# Varying a minibinder against a thioesterase

Our target was a thioesterase from Gammaproteobacteria.

Target sequence: MARVQLELPEQFLYTHTINVRMTDLNTGKHVGNDQMISLLSEARYRFFCDIDYSQERIVVTDLVANYLAESFARDDLQFEVGLMDFNKYGADLIFRVTKQPSGQLVVLAKQGFVFFDHVTHAVMPMPEDFKAKFSDIT

Starting binder sequence: SNRKYEVILKDIDFDPSFDVFVEEDDDGDVIITVVYKKNGVKETLVMIKPKGTKVTVEKVDGKTLIITIEEN

Modelled complex:
């Protein structure tokens, strides 16, 4: 069985902890795959807020997620967010999700994005101001 | 070796907000953009493929978009 292996960046750029709510659970009383994708989207939003950059300027493209452990209501999930694989139009977000305080790995995920103008429907080159924020890792 | 595959978008609304196009950038990379509605929600799909990729786009049955992609 082939399994996708995800490379990790040298460092993560942002960390946020989400306390799992009952409404984040599936019928099996754990965070389901769909719910985890929603939590990743929250972490991405907060990352873009942290770097003072509107995520309205991007469109996510692909997602690869490895679901490595279950999580349950009232677990504290730490989301570490990084960037890698910079290209002409965007980059890949890398997420490492661990339970706290144990440090148990729950999810590794990689999500591509591109810059996009929603009025013209045009993909845009990565803006210079975004590139400048990450010049030491691009 | 060539890889040929389909990306299939089902149950989409081909209303006037629908937009699809295939372009090449200055490096010859192929950019595929689809703006569509599904279940009342606006979605955007963007794919960027290497130079030489062949792309065909077809609407089927009034609610399905098929994107055929052939990479070298």
């Amino acid at each position: 069985m082939a399994r996708v292996q995800l490379e990790l960046p040298e460092q993560f750029l942002y960390t946020h902890t989400i306390n799992v709510r009952m409404t984040d659970l599936n019928t099996g009383k754990h965070v389901g795959n769909d719910q985890m994708i929603s939590l990743l989207s929250e972490a991405r939003y907060r990352f873009f807020c942290d770097i003072d950059y509107s995520q309205e300027r991007i469109v996510v493209t692909d997602l690869v997620a490895n679901y490595l452990a279950e999580s349950f209501a009232r677990d504290d999930l730490q989301f570490e967010v990084g960037l890698m694989d910079f290209n002409k139009y965007g980059a890949d977000l890398i997420f490492r999700v661990t339970k706290q305080p144990s440090g148990q790995l729950v999810v590794l995920a990689k999500q591509g994005f591109v810059f996009f103008d929603h009025v013209t429907h045009a993909v845009m080159p990565m803006p210079e101001d975004f590139k400048a924020k990450f010049s030491d890792i691009t | 070796s060539n890889r040929k595959y389909e990306v299939i978008l089902k149950d989409i609304d081909f209303d006037p907000s629908f937009d699809v196009f295939v372009e090449e950038d200055d490096d010859g990379d192929v950019i595929i953009t689809v703006v569509y509605k599904k279940n009342g929600v606006k979605e955007t799909l963007v794919m960027i493929k290497p130079k030489g990729t062949k792309v065909t786009v077809e609407k089927v049955d009034g609610k399905t978009l098929i994107i055929t992609i052939e990479e070298n």

All structures and outcomes here were computed, with a model's judgment of the interface standing in for any laboratory measurement.

## Around the target's K88, Y89 and F116

We began with two edits to the binder, D to N at position 25 and D to L at position 27. Both aspartates formed salt bridges with the target's K88, and D25 also hydrogen-bonded to and rested against the neighbouring Y89. The substitutions greatly reduced predicted affinity. The variant could not be placed reliably, but losing both negative charges beside a lysine was a plausible cause.

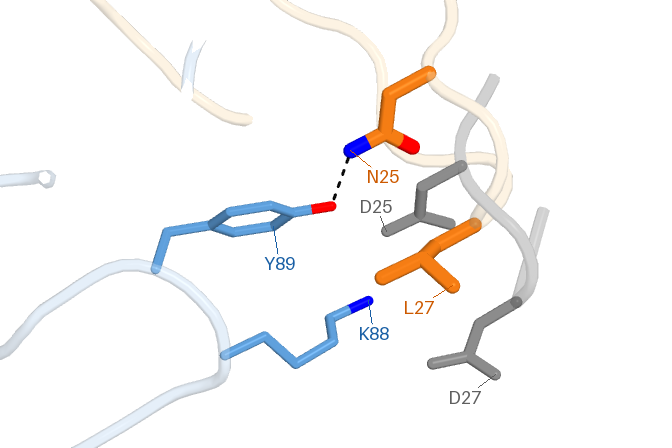
D to N at position 25 and D to L at position 27, with old side chains gray, new ones orange, and the target's K88 and Y89 blue. The close-ups each come from a single predicted structure, whose polar contacts are dashed; only those that persist from model to model count as bonds in the text.

The next step was V to I at position 46, where the valine sat against the target's V114, F116 and V123. For this variant, predicted affinity declined. No dependable arrangement emerged. Isoleucine adds just one carbon, so space in this nonpolar patch may have been tight.

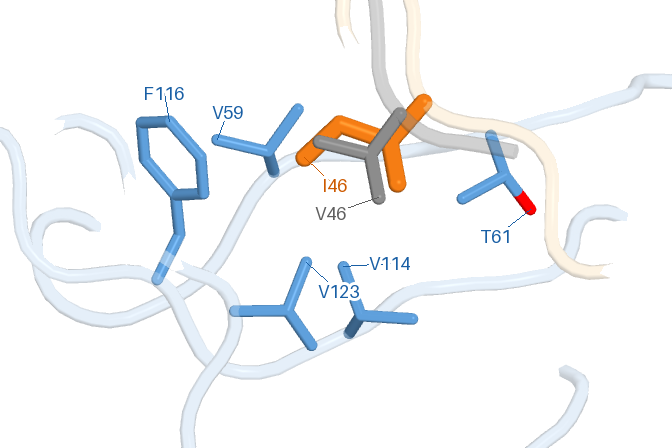
V to I at position 46, with the target's V114, F116 and V123.

Then came D to Q at position 25 and I to F at position 48. Both old residues touched the target's Y89, and the aspartate also paired with its K88. With these edits, the binder was predicted to bind far more loosely. Its placement was uncertain, and either the lost charge or the bulkier ring could have been responsible.

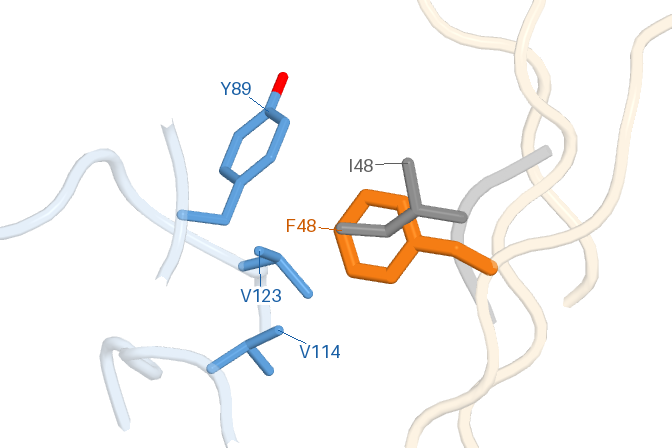
I to F at position 48, with the target's Y89, V114 and V123.

On the binder's third strand, T to V at position 33 changed a residue lying against the target's F116. When it entered the running best, modelled binding improved, and the edit was carried forward. Valine kept that contact. It has a methyl where threonine has a hydroxyl, which probably suited the aromatic ring.

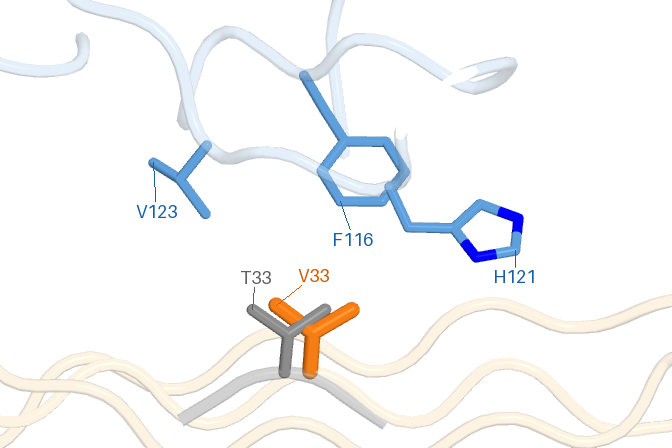
T to V at position 33, with the target's F116, H121 and V123.

The following step paired F to L at position 21 with T to I at position 44. The phenylalanine touched the target's H121, and the threonine its V59 and F116. The substitutions enhanced predicted affinity, and both joined the running best. The new residues kept the same partners. Isoleucine may have matched its nonpolar neighbours better, though this step alone could not divide the credit.

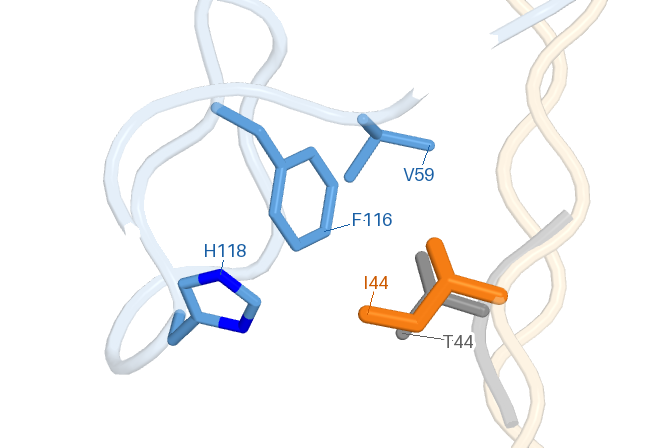
T to I at position 44, with the target's V59, F116 and H118.

Next were D to W at position 26 and V to M at position 46. In the running best, that loop aspartate formed a salt bridge with the target's K88, while the valine met its V114, F116 and V123. Computed affinity declined sharply. With no trustworthy complex to inspect, we could only suspect the missing charge, the larger side chains, or both.

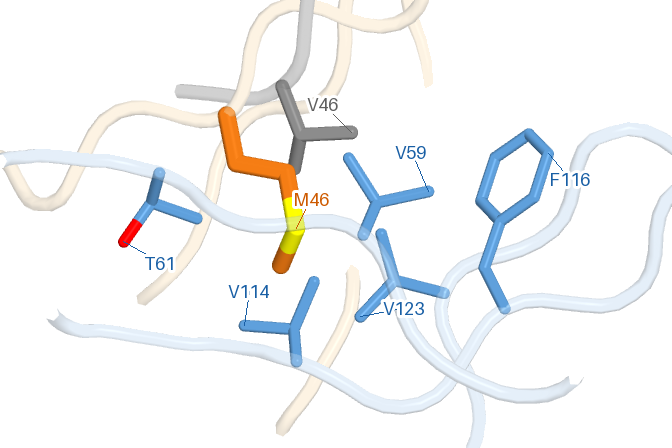
V to M at position 46, overlaid on the earlier design's pose, with the target's V114, F116 and V123.

## The target's H121 loop and its K88 loop

We moved to D to H at position 19 with V to L at position 46. The aspartate touched and hydrogen-bonded to the target's H121, and the valine occupied the nonpolar patch. This variant was expected to bind much more loosely. Histidine still touched H121 but without the hydrogen bond, leucine kept the valine's partners, and the binder's D26 lost its salt bridge. The lost polar contacts or leucine's different shape might have explained the drop.

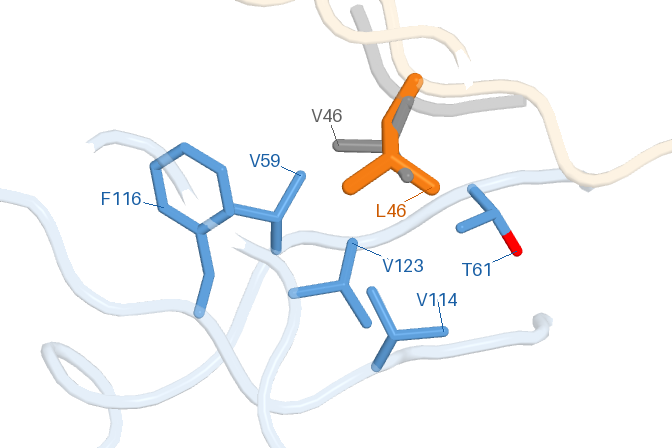
V to L at position 46, with the target's V114, F116 and V123.

A single edit, D to V at position 25, replaced the aspartate that engaged the target's K88 and Y89. When it was introduced, predicted binding declined steeply. Valine leaned on Y89 but offered neither salt bridge nor hydrogen bond. The binder's D27, I31 and V46 also lost contacts, suggesting that the aspartate had helped seat the surrounding surface.

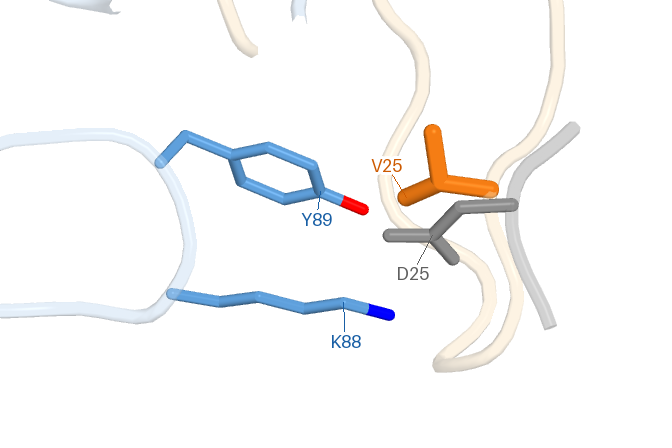
D to V at position 25, with the target's K88 and Y89.

L to F at position 21 put the starting residue back where leucine touched the target's H121. The substitution reduced predicted affinity. Phenylalanine touched H121 too, so the contacts did not explain the difference, but the result suggested that leucine had contributed to the earlier paired gain.

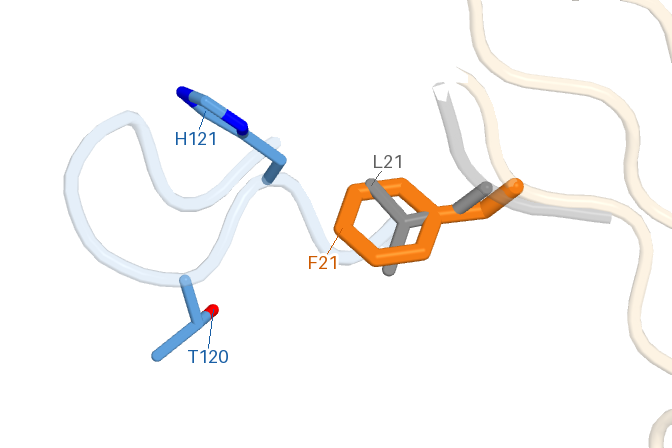
L to F at position 21, with the target's T120 and H121.

Another step combined D to E at position 25 with I to W at position 48, replacing the aspartate at the target's K88 and Y89 and the isoleucine against that same tyrosine. Modelled affinity fell a long way. No convincing binding geometry was found. Since the charge was preserved, added size at either position was the likelier problem.

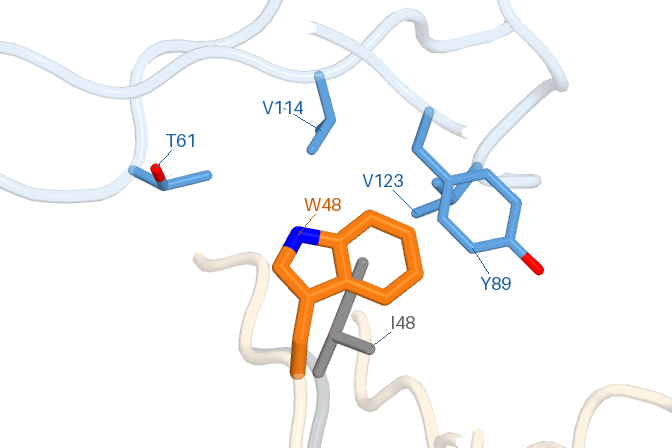
I to W at position 48, overlaid on the earlier design's pose, with the target's Y89, V114 and V123.

D to E at position 25 then came alone, lengthening the side chain that bonded to the target's K88 and Y89. The binder was predicted to hold the target more loosely. Glutamate only grazed those residues, and the binder's D26 lost its salt bridge. Apparently the carboxylate had to sit at aspartate's shorter reach.

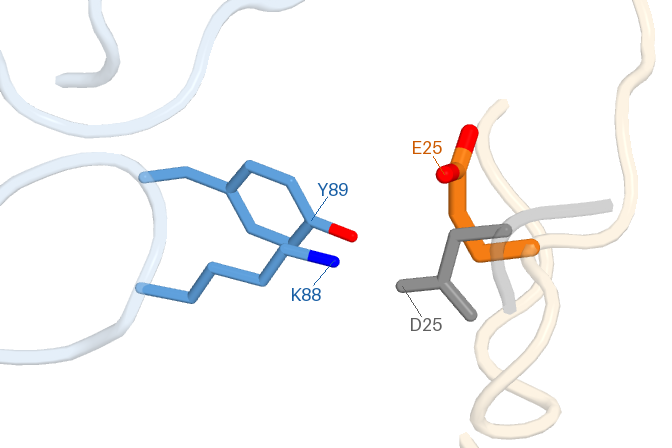
D to E at position 25, with the target's K88 and Y89.

Next we had L to N at position 21 and V to Y at position 35, where both old residues lay against the target's H121. With these in the running best, computed binding declined. Tyrosine reached the target's F116 and H121 and hydrogen-bonded to its H118, while asparagine made no lasting contact. Losing the leucine may have outweighed anything the tyrosine added.

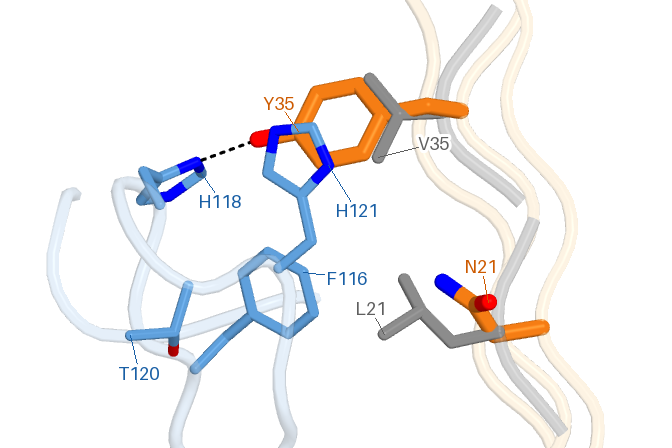
V to Y at position 35 and L to N at position 21, with the target's F116, H118 and H121.

## Across the binder's strands and loops

E to Y at position 23 arrived together with V to T at position 33. The glutamate had no stable partner on the target, and the valine touched its F116. The substitutions enhanced predicted affinity, and both were carried forward.

Tyrosine settled against the target's A122 and hydrogen-bonded to the backbone of its V123. Threonine touched the target's F116 and H121 and bonded to the H121 backbone. Meanwhile, the binder's V46 picked up the target's V59, and the binder's D26 lost its salt bridge. Valine had earlier outranked threonine, so perhaps the tyrosine adjusted the fit enough to give the hydroxyl a partner.

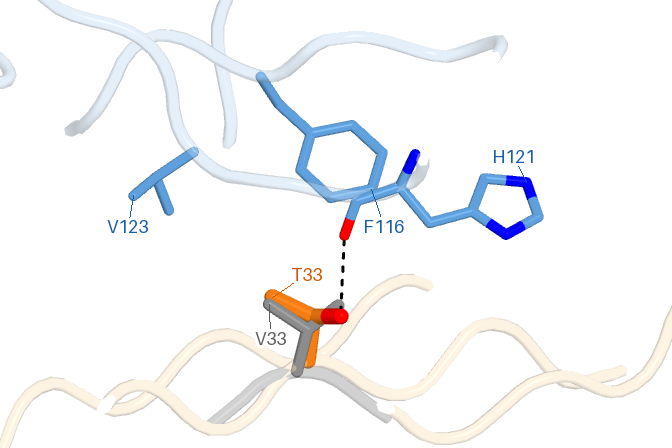
V to T at position 33, with the target's F116, H121 and V123.

On this running best, D to L at position 25 exchanged the aspartate bonded to the target's K88 and Y89 for a nonpolar residue of similar shape. Predicted affinity declined heavily. Leucine kept only the packing against Y89. The binder's D26 regained its salt bridge, but D27 lost its own, and I31 came away from the target's Y89 and V123. A nearby charge seemingly could not stand in for the aspartate.

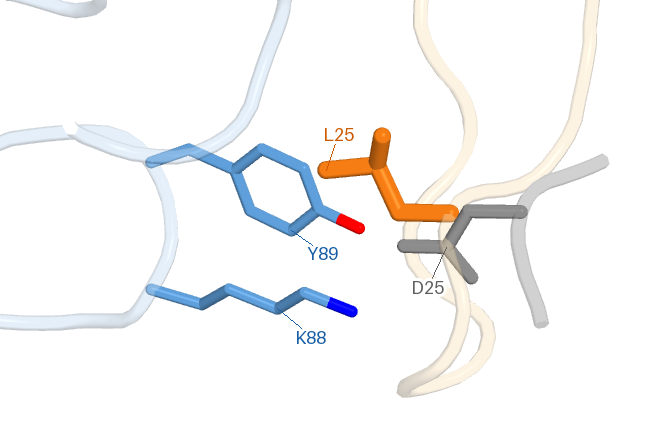
D to L at position 25, with the target's K88 and Y89.

Then came D to L at position 27 and I to V at position 48, whose old side chains met the target's K88 and Y89 respectively. The resulting binder was expected to bind more loosely. Neither new residue stayed in contact, and the binder's D25 lost its salt bridge as D26 gained one. Leucine could not pair with lysine, and valine was probably too short to reach the ring.

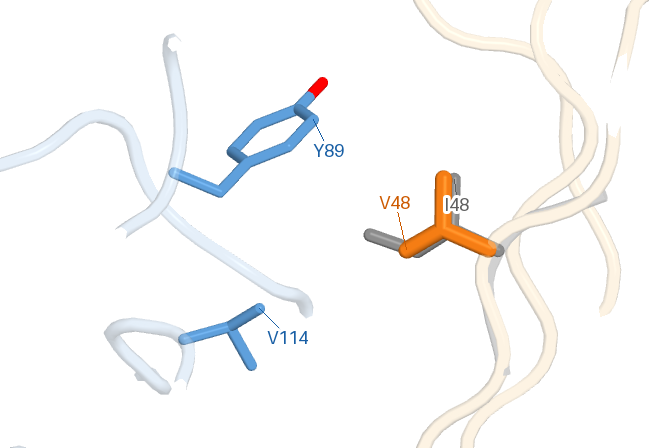
I to V at position 48, with the target's Y89 and V114.

D to S at position 19 was paired with T to I at position 33. Both old residues touched and hydrogen-bonded to the target's H121, and the threonine also met its F116. When the pair was introduced, modelled binding declined sharply. Serine found no regular partner, while isoleucine touched the target's F116 and A122. The binder's K42 gained a hydrogen bond to the target's H121, but the binder's L21 and Y23 lost their contacts, suggesting a disturbed fit along that loop.

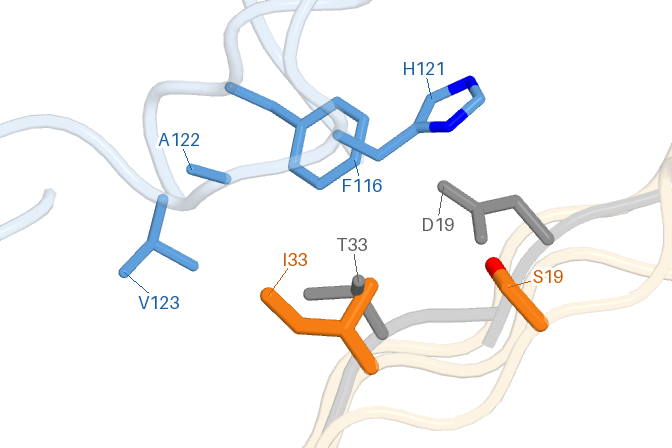
T to I at position 33 and D to S at position 19, with the target's F116, H121 and A122.

The next step joined L to F at position 21 with V to N at position 46. The leucine lay against the target's H121, and the valine against its V59, V114 and F116. The substitutions greatly reduced predicted affinity. The complex could not be modelled with confidence. Phenylalanine alone had already been unfavourable, and a polar amide in a nonpolar patch likely added to the cost.

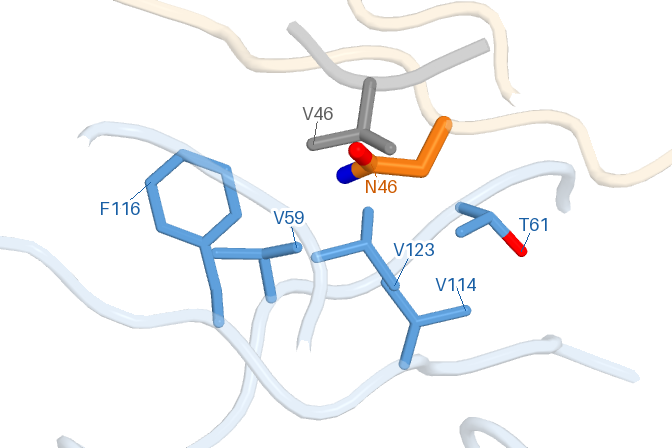
V to N at position 46, with the target's V59, V114 and F116.

Y to E at position 23 came with N to D at position 39. The tyrosine engaged the target's A122 and V123, whereas the loop asparagine had no consistent contact. For this variant, computed affinity dropped steeply. Neither new residue held onto the target, and the binder's T33 lost its bond to the target's backbone. That fitted the idea that the tyrosine supported the threonine, although an effect from position 39 could not be excluded.

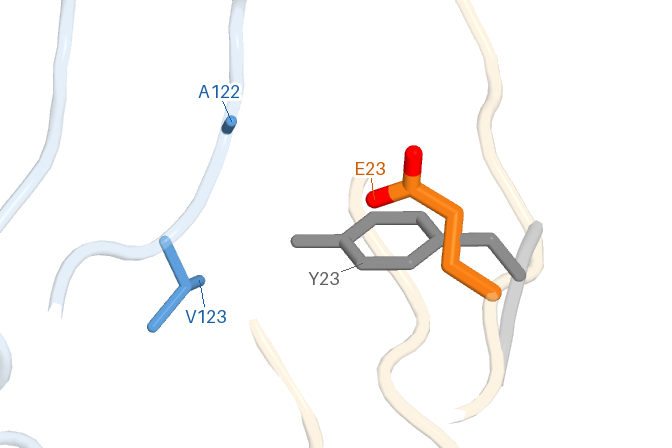
Y to E at position 23, with the target's A122 and V123.

## The whole interface

The best design overall differed from the start by F to L at position 21, E to Y at position 23 and T to I at position 44, with position 33 back at threonine. It was predicted to bind far better than the start, and its interface was modelled with confidence.

Its sequence: SNRKYEVILKDIDFDPSFDVLVYEDDDGDVIITVVYKKNGVKEILVMIKPKGTKVTVEKVDGKTLIITIEEN

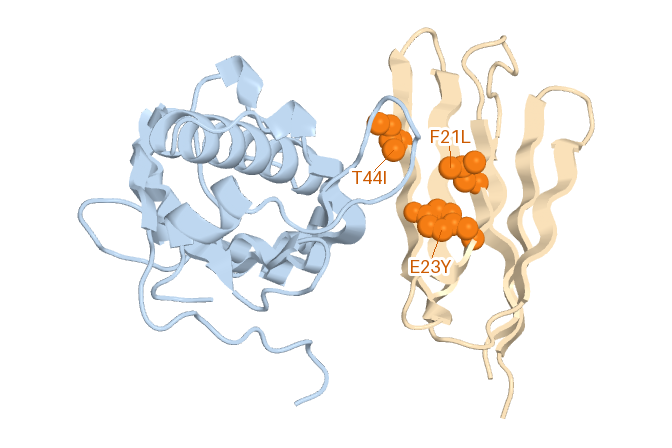
The final complex, with the target pale blue, the binder pale orange and the side chains that differ from the start as orange spheres.

So what did this target want? At its K88 and Y89, the predictions favored aspartate at binder position 25, accompanied by D27, I31 and I48. Every replacement of D25 fared worse, even glutamate. Changes at positions 27 and 48 also lost, though only paired edits tested them.

Against the target's V59, V114 and F116, they favored nonpolar, beta-branched side chains: valine at binder position 46 and, on the evidence of a paired edit, isoleucine at 44. Larger or polar residues at 46 were ones to avoid.

Along the target's loop from H121 to V123, they favored packing from the binder's L21 and V35, with hydrogen bonds from D19, Y23 and T33. Leucine was preferred to phenylalanine at 21. At 33, valine beat threonine without Y23, while the best design paired threonine with that tyrosine, so that both bonded to the target's backbone.